# Mutating an antibody against a tRNA-binding domain

Let us begin with an arginine. It sat in a loop just beyond a lysine-rich stretch of our target, a tRNA-binding domain protein from Eubacteriales, and facing it was an antibody Fv. Every structure here was generated by a model, and every effect on binding was predicted from those structures rather than measured.

The target: MIQEIDELLTSDKIIVGEIIATEKHPDAEKLTICTVNVGQEEPLQIVCGAKNVAPNLKVPVALHGAKLPGGKKIKKGKLRGVLSNGMICAQDELGFERDIEGIWVLDSGMEIGKPVPYKELPREEDAE

The starting antibody: VH: QITLKESGPTLVKPTQTLTLTCTFSGFIFDGETDQLSWIRQPPGKALEWLASIYYDDKTDNNPSLKSRLTVTKDTSKNQVVLTMTNMDPVDTATYYCARSEDTSSMYSTLHIWGQGTLVTVSS VL: DIQMTQSPSSLSTSVGDRVTITCRASQDIDDFLAWYQQKPGKAPKLLIYAADDLESGVASRFSGSGSGTDFTFTISSLQPEDVATYFCQQLLINVPTFGQGTKLEIK

Here is the predicted structure of the unmutated complex.
Amino acid sequence: MIQEIDELLTSDKIIVGEIIATEKHPDAEKLTICTVNVGQEEPLQIVCGAKNVAPNLKVPVALHGAKLPGGKKIKKGKLRGVLSNGMICAQDELGFERDIEGIWVLDSGMEIGKPVPYKELPREEDAE
Amino acid sequence: QITLKESGPTLVKPTQTLTLTCTFSGFIFDGETDQLSWIRQPPGKALEWLASIYYDDKTDNNPSLKSRLTVTKDTSKNQVVLTMTNMDPVDTATYYCARSEDTSSMYSTLHIWGQGTLVTVSS
Amino acid sequence: DIQMTQSPSSLSTSVGDRVTITCRASQDIDDFLAWYQQKPGKAPKLLIYAADDLESGVASRFSGSGSGTDFTFTISSLQPEDVATYFCQQLLINVPTFGQGTKLEIK
């Protein structure tokens, strides 16, 4: 059902961020270390395994303490020895149907640091 | 459905090398943080992590056992293999393979366990 | 590495009672802690991750709390099927370590 998405829509811990830099993970070939501006004084370091990460993308960021559909709780930690302080989300990790591979690339005009405007995003139509 | 099953000898003599195979099904071993781990439990004692292997064949080994452990995988056979040298009676334990799922939480909790196989090290 | 110390080592109590088990880490592990249940002859079952988050399908009588070095696992009302050994596990570093276990029995 979409009750978990409704809870997500009220969360203040899933916000718009912008990837400002990327670099390869030293130990894991398919992981990328991202520097992400979330509207705070310092950008966040987030490790991501998606192939479509790139600078200048607007993306949904789950901050430390966010709860995702399926009961997953986002916490800072280490991925293969590198600190990750949050998660850059794919569509299905937020409970939406996936129509792009990898992380969810949001409209370039979205405001950094604001909650992701889920009502304005494409969703699978379920009205009949 | 994800399944894991341990196989190998149940009796090993001291000084011999133990080789255990974990055969897995129901998932593609492609997650950047996915791992498959070997854990053992001596009778009546705590669990002890031995080693983990990732999709890219890199491993993390328990430092107290590092010189004795080798973990490899063959994804064409859906197998992960543990080799442990110089077995001793204190290594008698149930040996499990287990996996964590690729998670958004950065927690490598062990969600899926095999049934375990008891290995006795005795003359 | 990080040592995990559980207490008590065994506990015998009655159906319906509140059960409390503690786990102490040798250093600050934030909330990188999990709790497992293990019944005789079976592999462990994950109950709680991130110190206080219930795994899907786990009964609500199970709960966890704590952060840093001191953690608590609680069964609010003990049921007969809860007879097992319970383990904590730290997940802060790549070398996970487990507590010694608490054997829970019914009087």

Numbering runs sequentially along each chain. H: and L: mark the antibody's heavy and light chains, and residues without a prefix belong to the target.

Our arginine, R80, lay against H:Y54 and formed a salt bridge with H:D56, both in CDR-H2. Nearby, CDR-H3 rested on K75, G77 and L79, while light-chain aspartates paired with K73 and K75. This was our first baseline, the running best against which each new design was compared.

## H:S104P

The first design put H:S104P into CDR-H3, and predicted binding was improved. The serine had only grazed K72. Proline settled against I74 and M87, and its backbone formed a hydrogen bond with that of K75.

The pose shifted too: H:M106 left L79, H:Y107 reached G77, and H:D102 met L79 and hydrogen-bonded to the R80 backbone. Proline offers a nonpolar ring and restricts the backbone, so it may have both suited this hydrophobic patch and shaped the loop. The mutation entered the baseline.

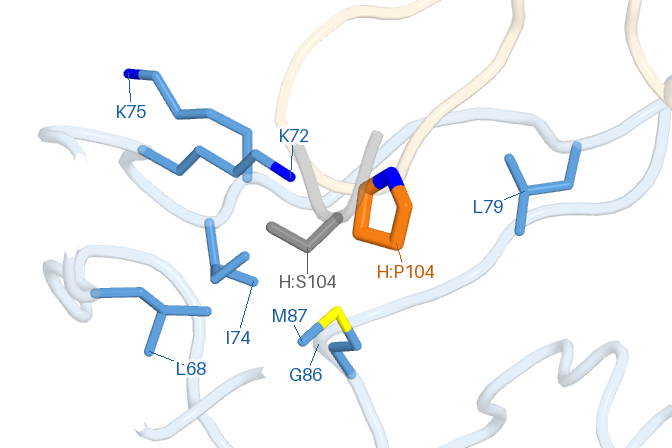
H:S104P is shown with the old side chain in gray, the new one in orange, and target residues including I74, K75 and M87 in blue. The close-ups each come from a single predicted structure, whose polar contacts are dashed; the text counts only contacts that most of the models share.

## H:D102E

With H:D102E, in the same loop, predicted binding was essentially unchanged. Glutamate kept the aspartate's hydrogen bond to the R80 backbone but gave up its contact with L79. A longer acid was apparently tolerated, and the baseline kept aspartate.

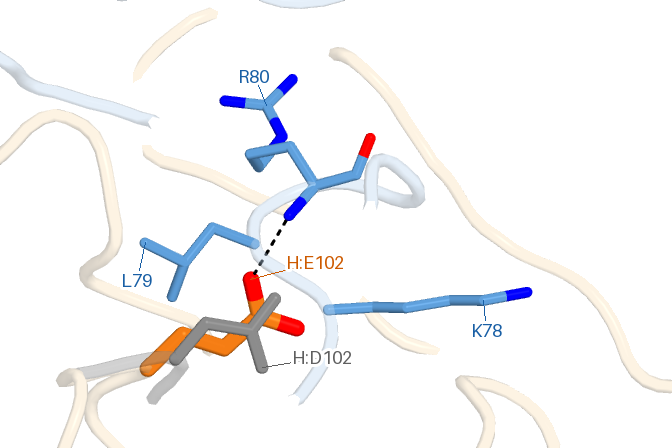
H:D102E is shown beside target residues K78, L79 and R80.

## H:D60R

H:D60R, in CDR-H2, was favored by the calculation. Yet neither side chain made a steady contact with the target, and elsewhere H:P104 lost touch with I74. The contacts did not explain this gain. The mutation joined H:S104P in the baseline.

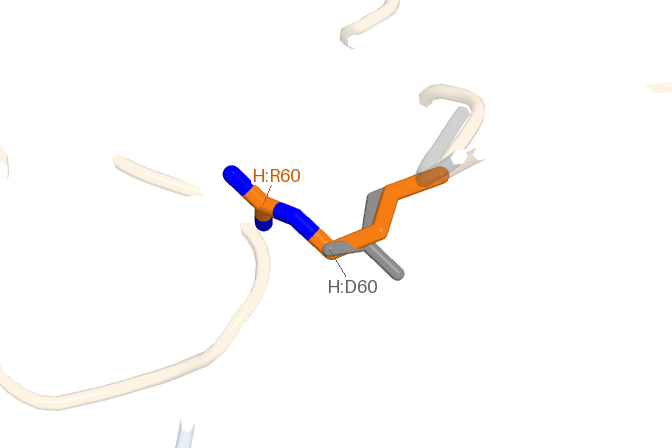
H:D60R is shown with no target residue near enough to draw.

## H:Y107Q

Back in CDR-H3, H:Y107Q left predicted binding about the same. Tyrosine had lain along the stretch from K75 to L79 and hydrogen-bonded to the K75 backbone. Glutamine replaced all that with a hydrogen bond to the K76 backbone, while H:T33 gained contact with L79. Perhaps these gains offset the lost ring. The baseline stayed as it was.

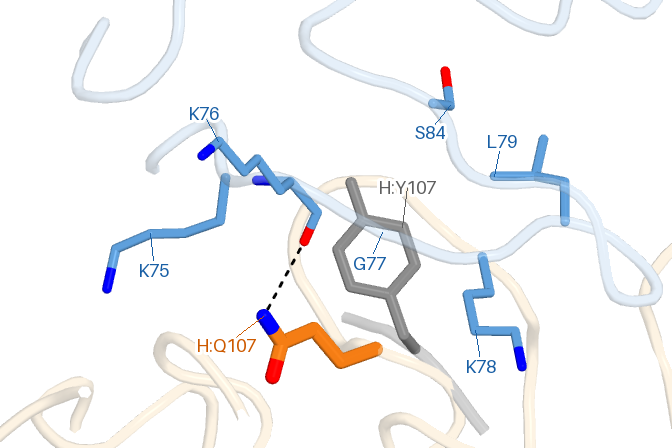
H:Y107Q is shown along target residues K75 to L79.

## H:D30I/L:D31E

The next design, H:D30I/L:D31E, altered CDR-H1 and CDR-L1 together, and predicted binding hardly moved. H:30 had no steady target contact as either residue. Where L:D31 had only brushed H64 and K75, the longer glutamate formed a salt bridge with K75. H:T33 also met R80, and H:P104 regained I74. Added contacts, then, did not guarantee a better prediction, and neither mutation was kept.

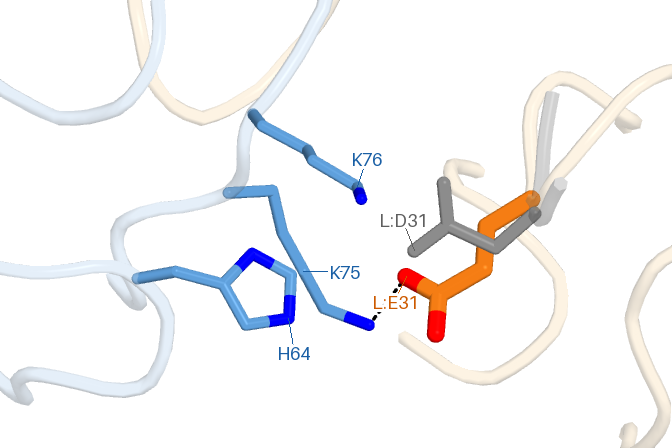
L:D31E is shown with target residues H64, K75 and K76.

## L:D52E

The calculation had no clear preference about L:D52E in CDR-L2. In the baseline, aspartate formed a salt bridge with K75; glutamate bridged to both K73 and K75. Surface ion pairs must repay the cost of shedding water and ordering flexible side chains, which may be why the longer reach brought no advantage. Aspartate stayed.

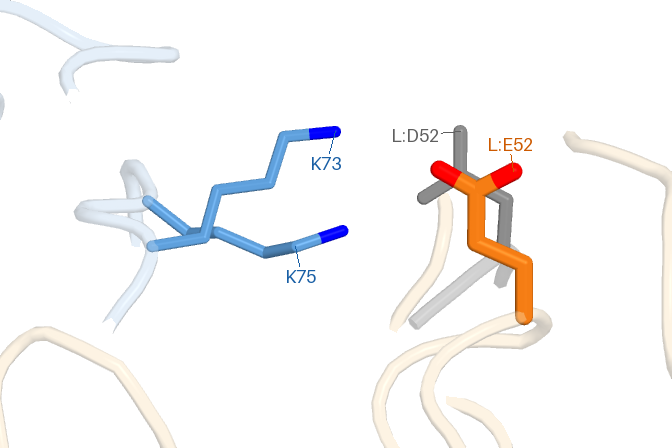
L:D52E is shown with target lysines K73 and K75.

## H:Y107H

After H:Y107H, predicted binding was practically unchanged. Like glutamine, histidine exchanged the tyrosine's broad contact for a hydrogen bond to the K76 backbone. H:T33 again reached L79, though L:F32 came away from K76. The position seemed able to work through either packing or a polar link to the backbone. Histidine was not carried forward.

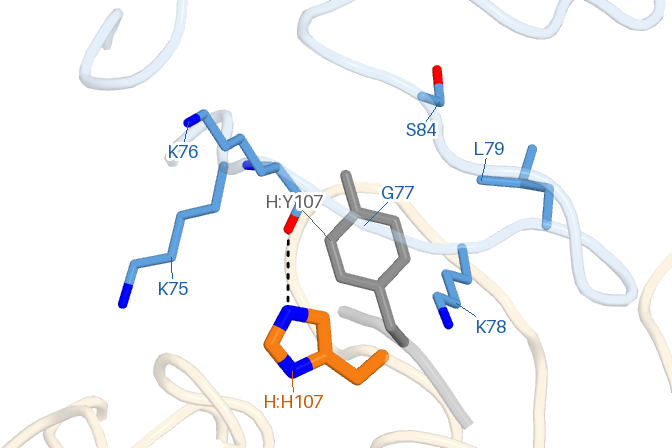
H:Y107H is shown with target residues K75 to L79 and S84.

## H:Y54L

Now we return to the arginine's neighbor in CDR-H2: H:Y54L was disfavored by the calculation. Leucine still touched R80, as tyrosine had, so the difference probably lay in the kind of contact. An aromatic face can stack with arginine's flat, positively charged end, an interaction that branched leucine cannot reproduce. The baseline retained tyrosine.

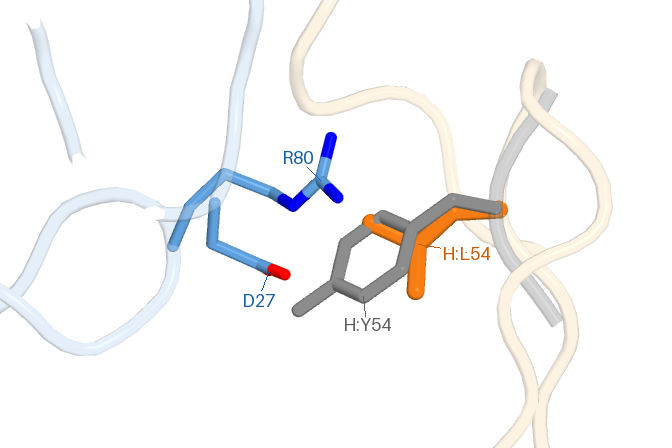
H:Y54L is shown near target residues D27 and R80.

## H:Y54W/H:S105D

Predicted binding was reduced by H:Y54W/H:S105D. Tryptophan preserved the contact with R80. In CDR-H3, serine had skimmed K72, K73 and K75, whereas aspartate rested against K72; H:K58 also gained packing with D27.

A larger aromatic and an acid near lysines both sound reasonable, and these contacts offered no clear reason for the loss. Since neither mutation was tested alone, we cannot assign the blame. Both were dropped.

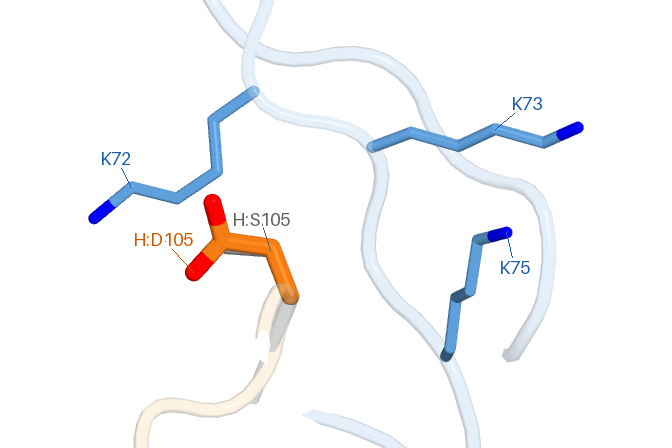
H:S105D is shown among target residues K72, K73 and K75.

## H:D102N

H:D102N swapped an acid for its neutral amide, and the calculation disfavored it. Asparagine stayed against L79, but its hydrogen bond went to the backbone of K78 instead of R80, and L:F32 lost contact with K76. Recall that glutamate had preserved both the charge and the R80 bond without penalty. Together, these designs suggested that the carboxylate mattered more than side-chain length. Aspartate remained.

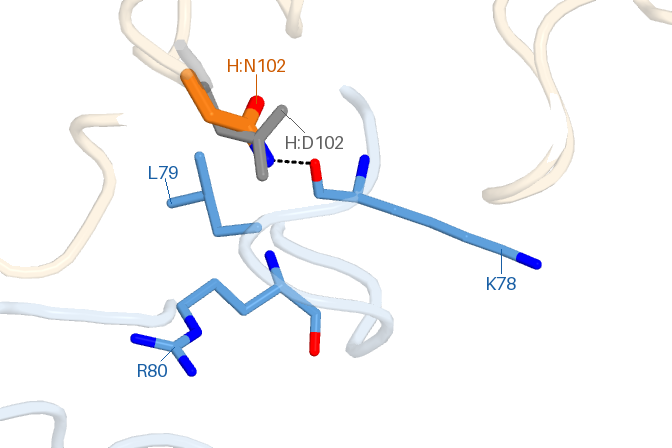
H:D102N is shown alongside target residues K78, L79 and R80.

## H:Y54R

With H:Y54R, predicted binding was sharply reduced. Tyrosine had rested on R80, but the mutant could not be placed reliably on the target, leaving no new contacts to interpret. Removing an aromatic ring and setting a positive charge beside R80 was a plausible cause. The design was discarded.

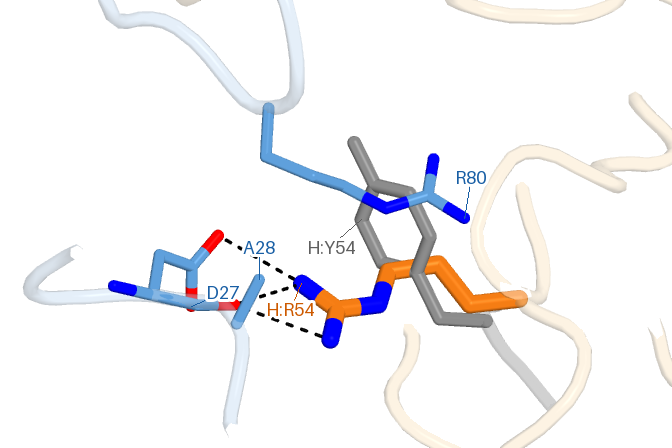
H:Y54R is shown with target residues D27, A28 and R80.

## H:D102E/H:Y107Q

Combining two CDR-H3 mutations as H:D102E/H:Y107Q left predicted binding roughly where it had been. This time glutamate preserved both the L79 contact and the R80 backbone bond. Glutamine again traded the tyrosine's contacts for a bond to the K76 backbone, and H:T33 met L79. The pair behaved much as each mutation had alone, and the baseline stood.

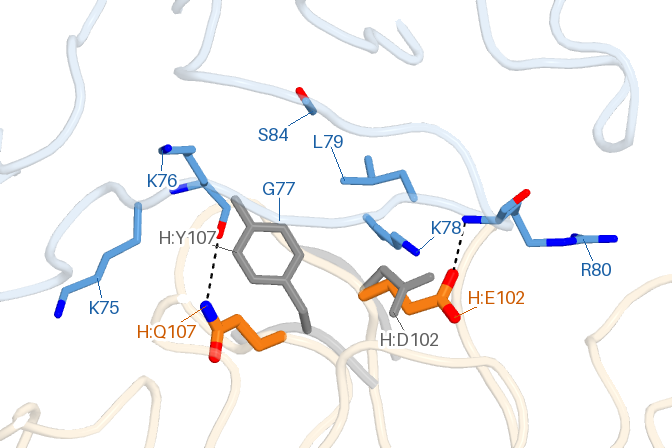
H:D102E/H:Y107Q is shown along target residues K75 to R80.

## H:K58F

H:K58F, in CDR-H2, was disfavored by the calculation. Lysine had hydrogen-bonded to the D27 backbone, although its charge lay close to that of R80. Phenylalanine removed the possible repulsion and leaned on D27, but its side chain could not donate a hydrogen bond. H:Y107 also slipped off K78 and L79. These losses may have outweighed any electrostatic relief, and lysine was retained.

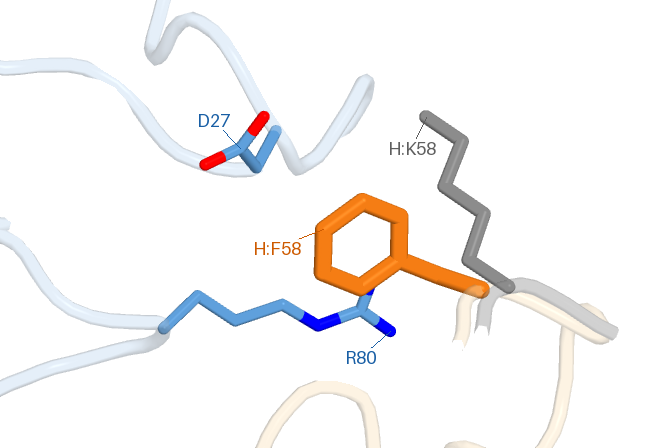
H:K58F is shown beside target residues D27 and R80.

## H:Y107Q/L:D31E

For H:Y107Q/L:D31E, predicted binding was improved. Glutamine once more bonded to the K76 backbone in place of the tyrosine's broad packing. The light-chain glutamate, where aspartate had made only glancing contact, now lay against H64, K75 and K76 and hydrogen-bonded to H64 and the K76 backbone. Elsewhere, H:E32 reached A28.

Remember that H:Y107Q alone had made little difference, as had L:D31E alongside H:D30I. The two therefore seemed to cooperate, perhaps because removing the bulky ring let glutamate settle differently. Both entered the baseline.

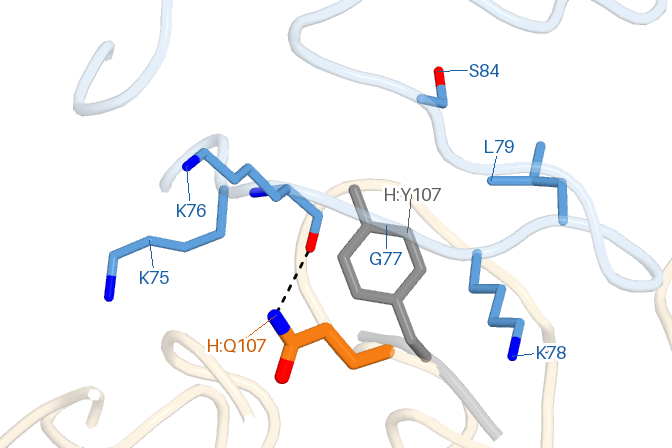
H:Y107Q is shown with target residues including K75, K76 and G77.

## H:T103S

H:T103S removed a methyl group from CDR-H3 and was favored by the calculation. Threonine had only grazed G77 and L79, and serine touched those and K76 just as lightly.

The clearer changes lay elsewhere. H:P104 gained a backbone-to-backbone hydrogen bond with K76, and H:K58 formed a salt bridge with D27. Meanwhile, packing was lost between H:E32 and A28, L:E31 and K76, and L:F32 and L83. The smaller residue may have let the loop fit the target's strand better. This design became the baseline.

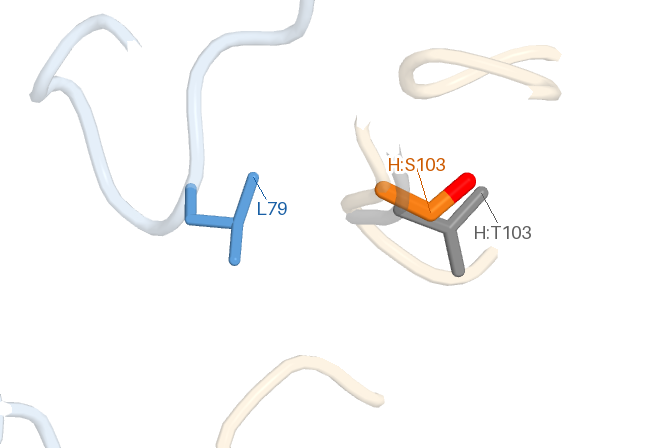
H:T103S is shown next to target residue L79.

## H:D60R/H:T103S/H:S104P/H:Y107Q/L:D31E

The best design overall carried these five mutations, and its predicted binding was greatly improved over the start, with a confidently modelled interface.

Its sequence: VH: QITLKESGPTLVKPTQTLTLTCTFSGFIFDGETDQLSWIRQPPGKALEWLASIYYDDKTRNNPSLKSRLTVTKDTSKNQVVLTMTNMDPVDTATYYCARSEDSPSMQSTLHIWGQGTLVTVSS VL: DIQMTQSPSSLSTSVGDRVTITCRASQDIDEFLAWYQQKPGKAPKLLIYAADDLESGVASRFSGSGSGTDFTFTISSLQPEDVATYFCQQLLINVPTFGQGTKLEIK

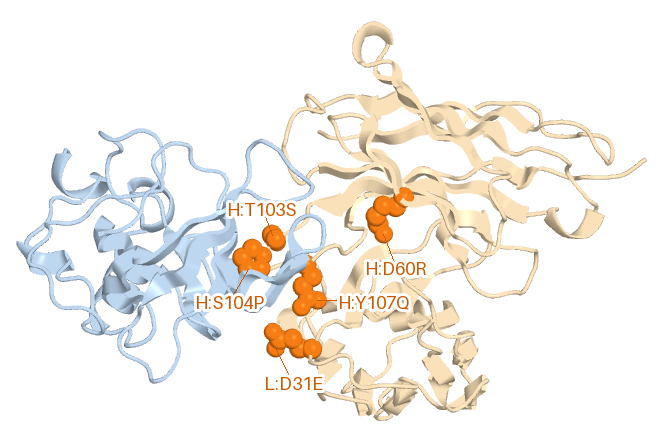
The whole final complex is shown with the target in pale blue, the antibody in pale orange and the mutated side chains as orange spheres.

So what did this target want from a binder? Around R80, the predictions favored the aromatic H:Y54, accompanied by the salt bridge from H:D56, and an acid at H:102 to meet the arginine's backbone. Lysine at H:58 supplied a polar link to D27.

Along I74 to K76, they favored a CDR-H3 that engaged the target's backbone, with proline at H:104 and a small serine at H:103. Glutamine at H:107 helped when paired with glutamate at L:31, which reached H64. Around them, L:D30, L:D52 and L:D53 formed salt bridges with the target's lysines. Arginine at H:60 was preferred too, for no reason visible in the contacts.

The predictions argued against leucine and especially arginine at H:54, against asparagine at H:102 or phenylalanine at H:58, and against the H:Y54W/H:S105D pair. Even on this positively charged surface, an extra salt bridge was not enough by itself: the calculation favored an aromatic partner for the arginine and well-placed hydrogen bonds to the target's backbone.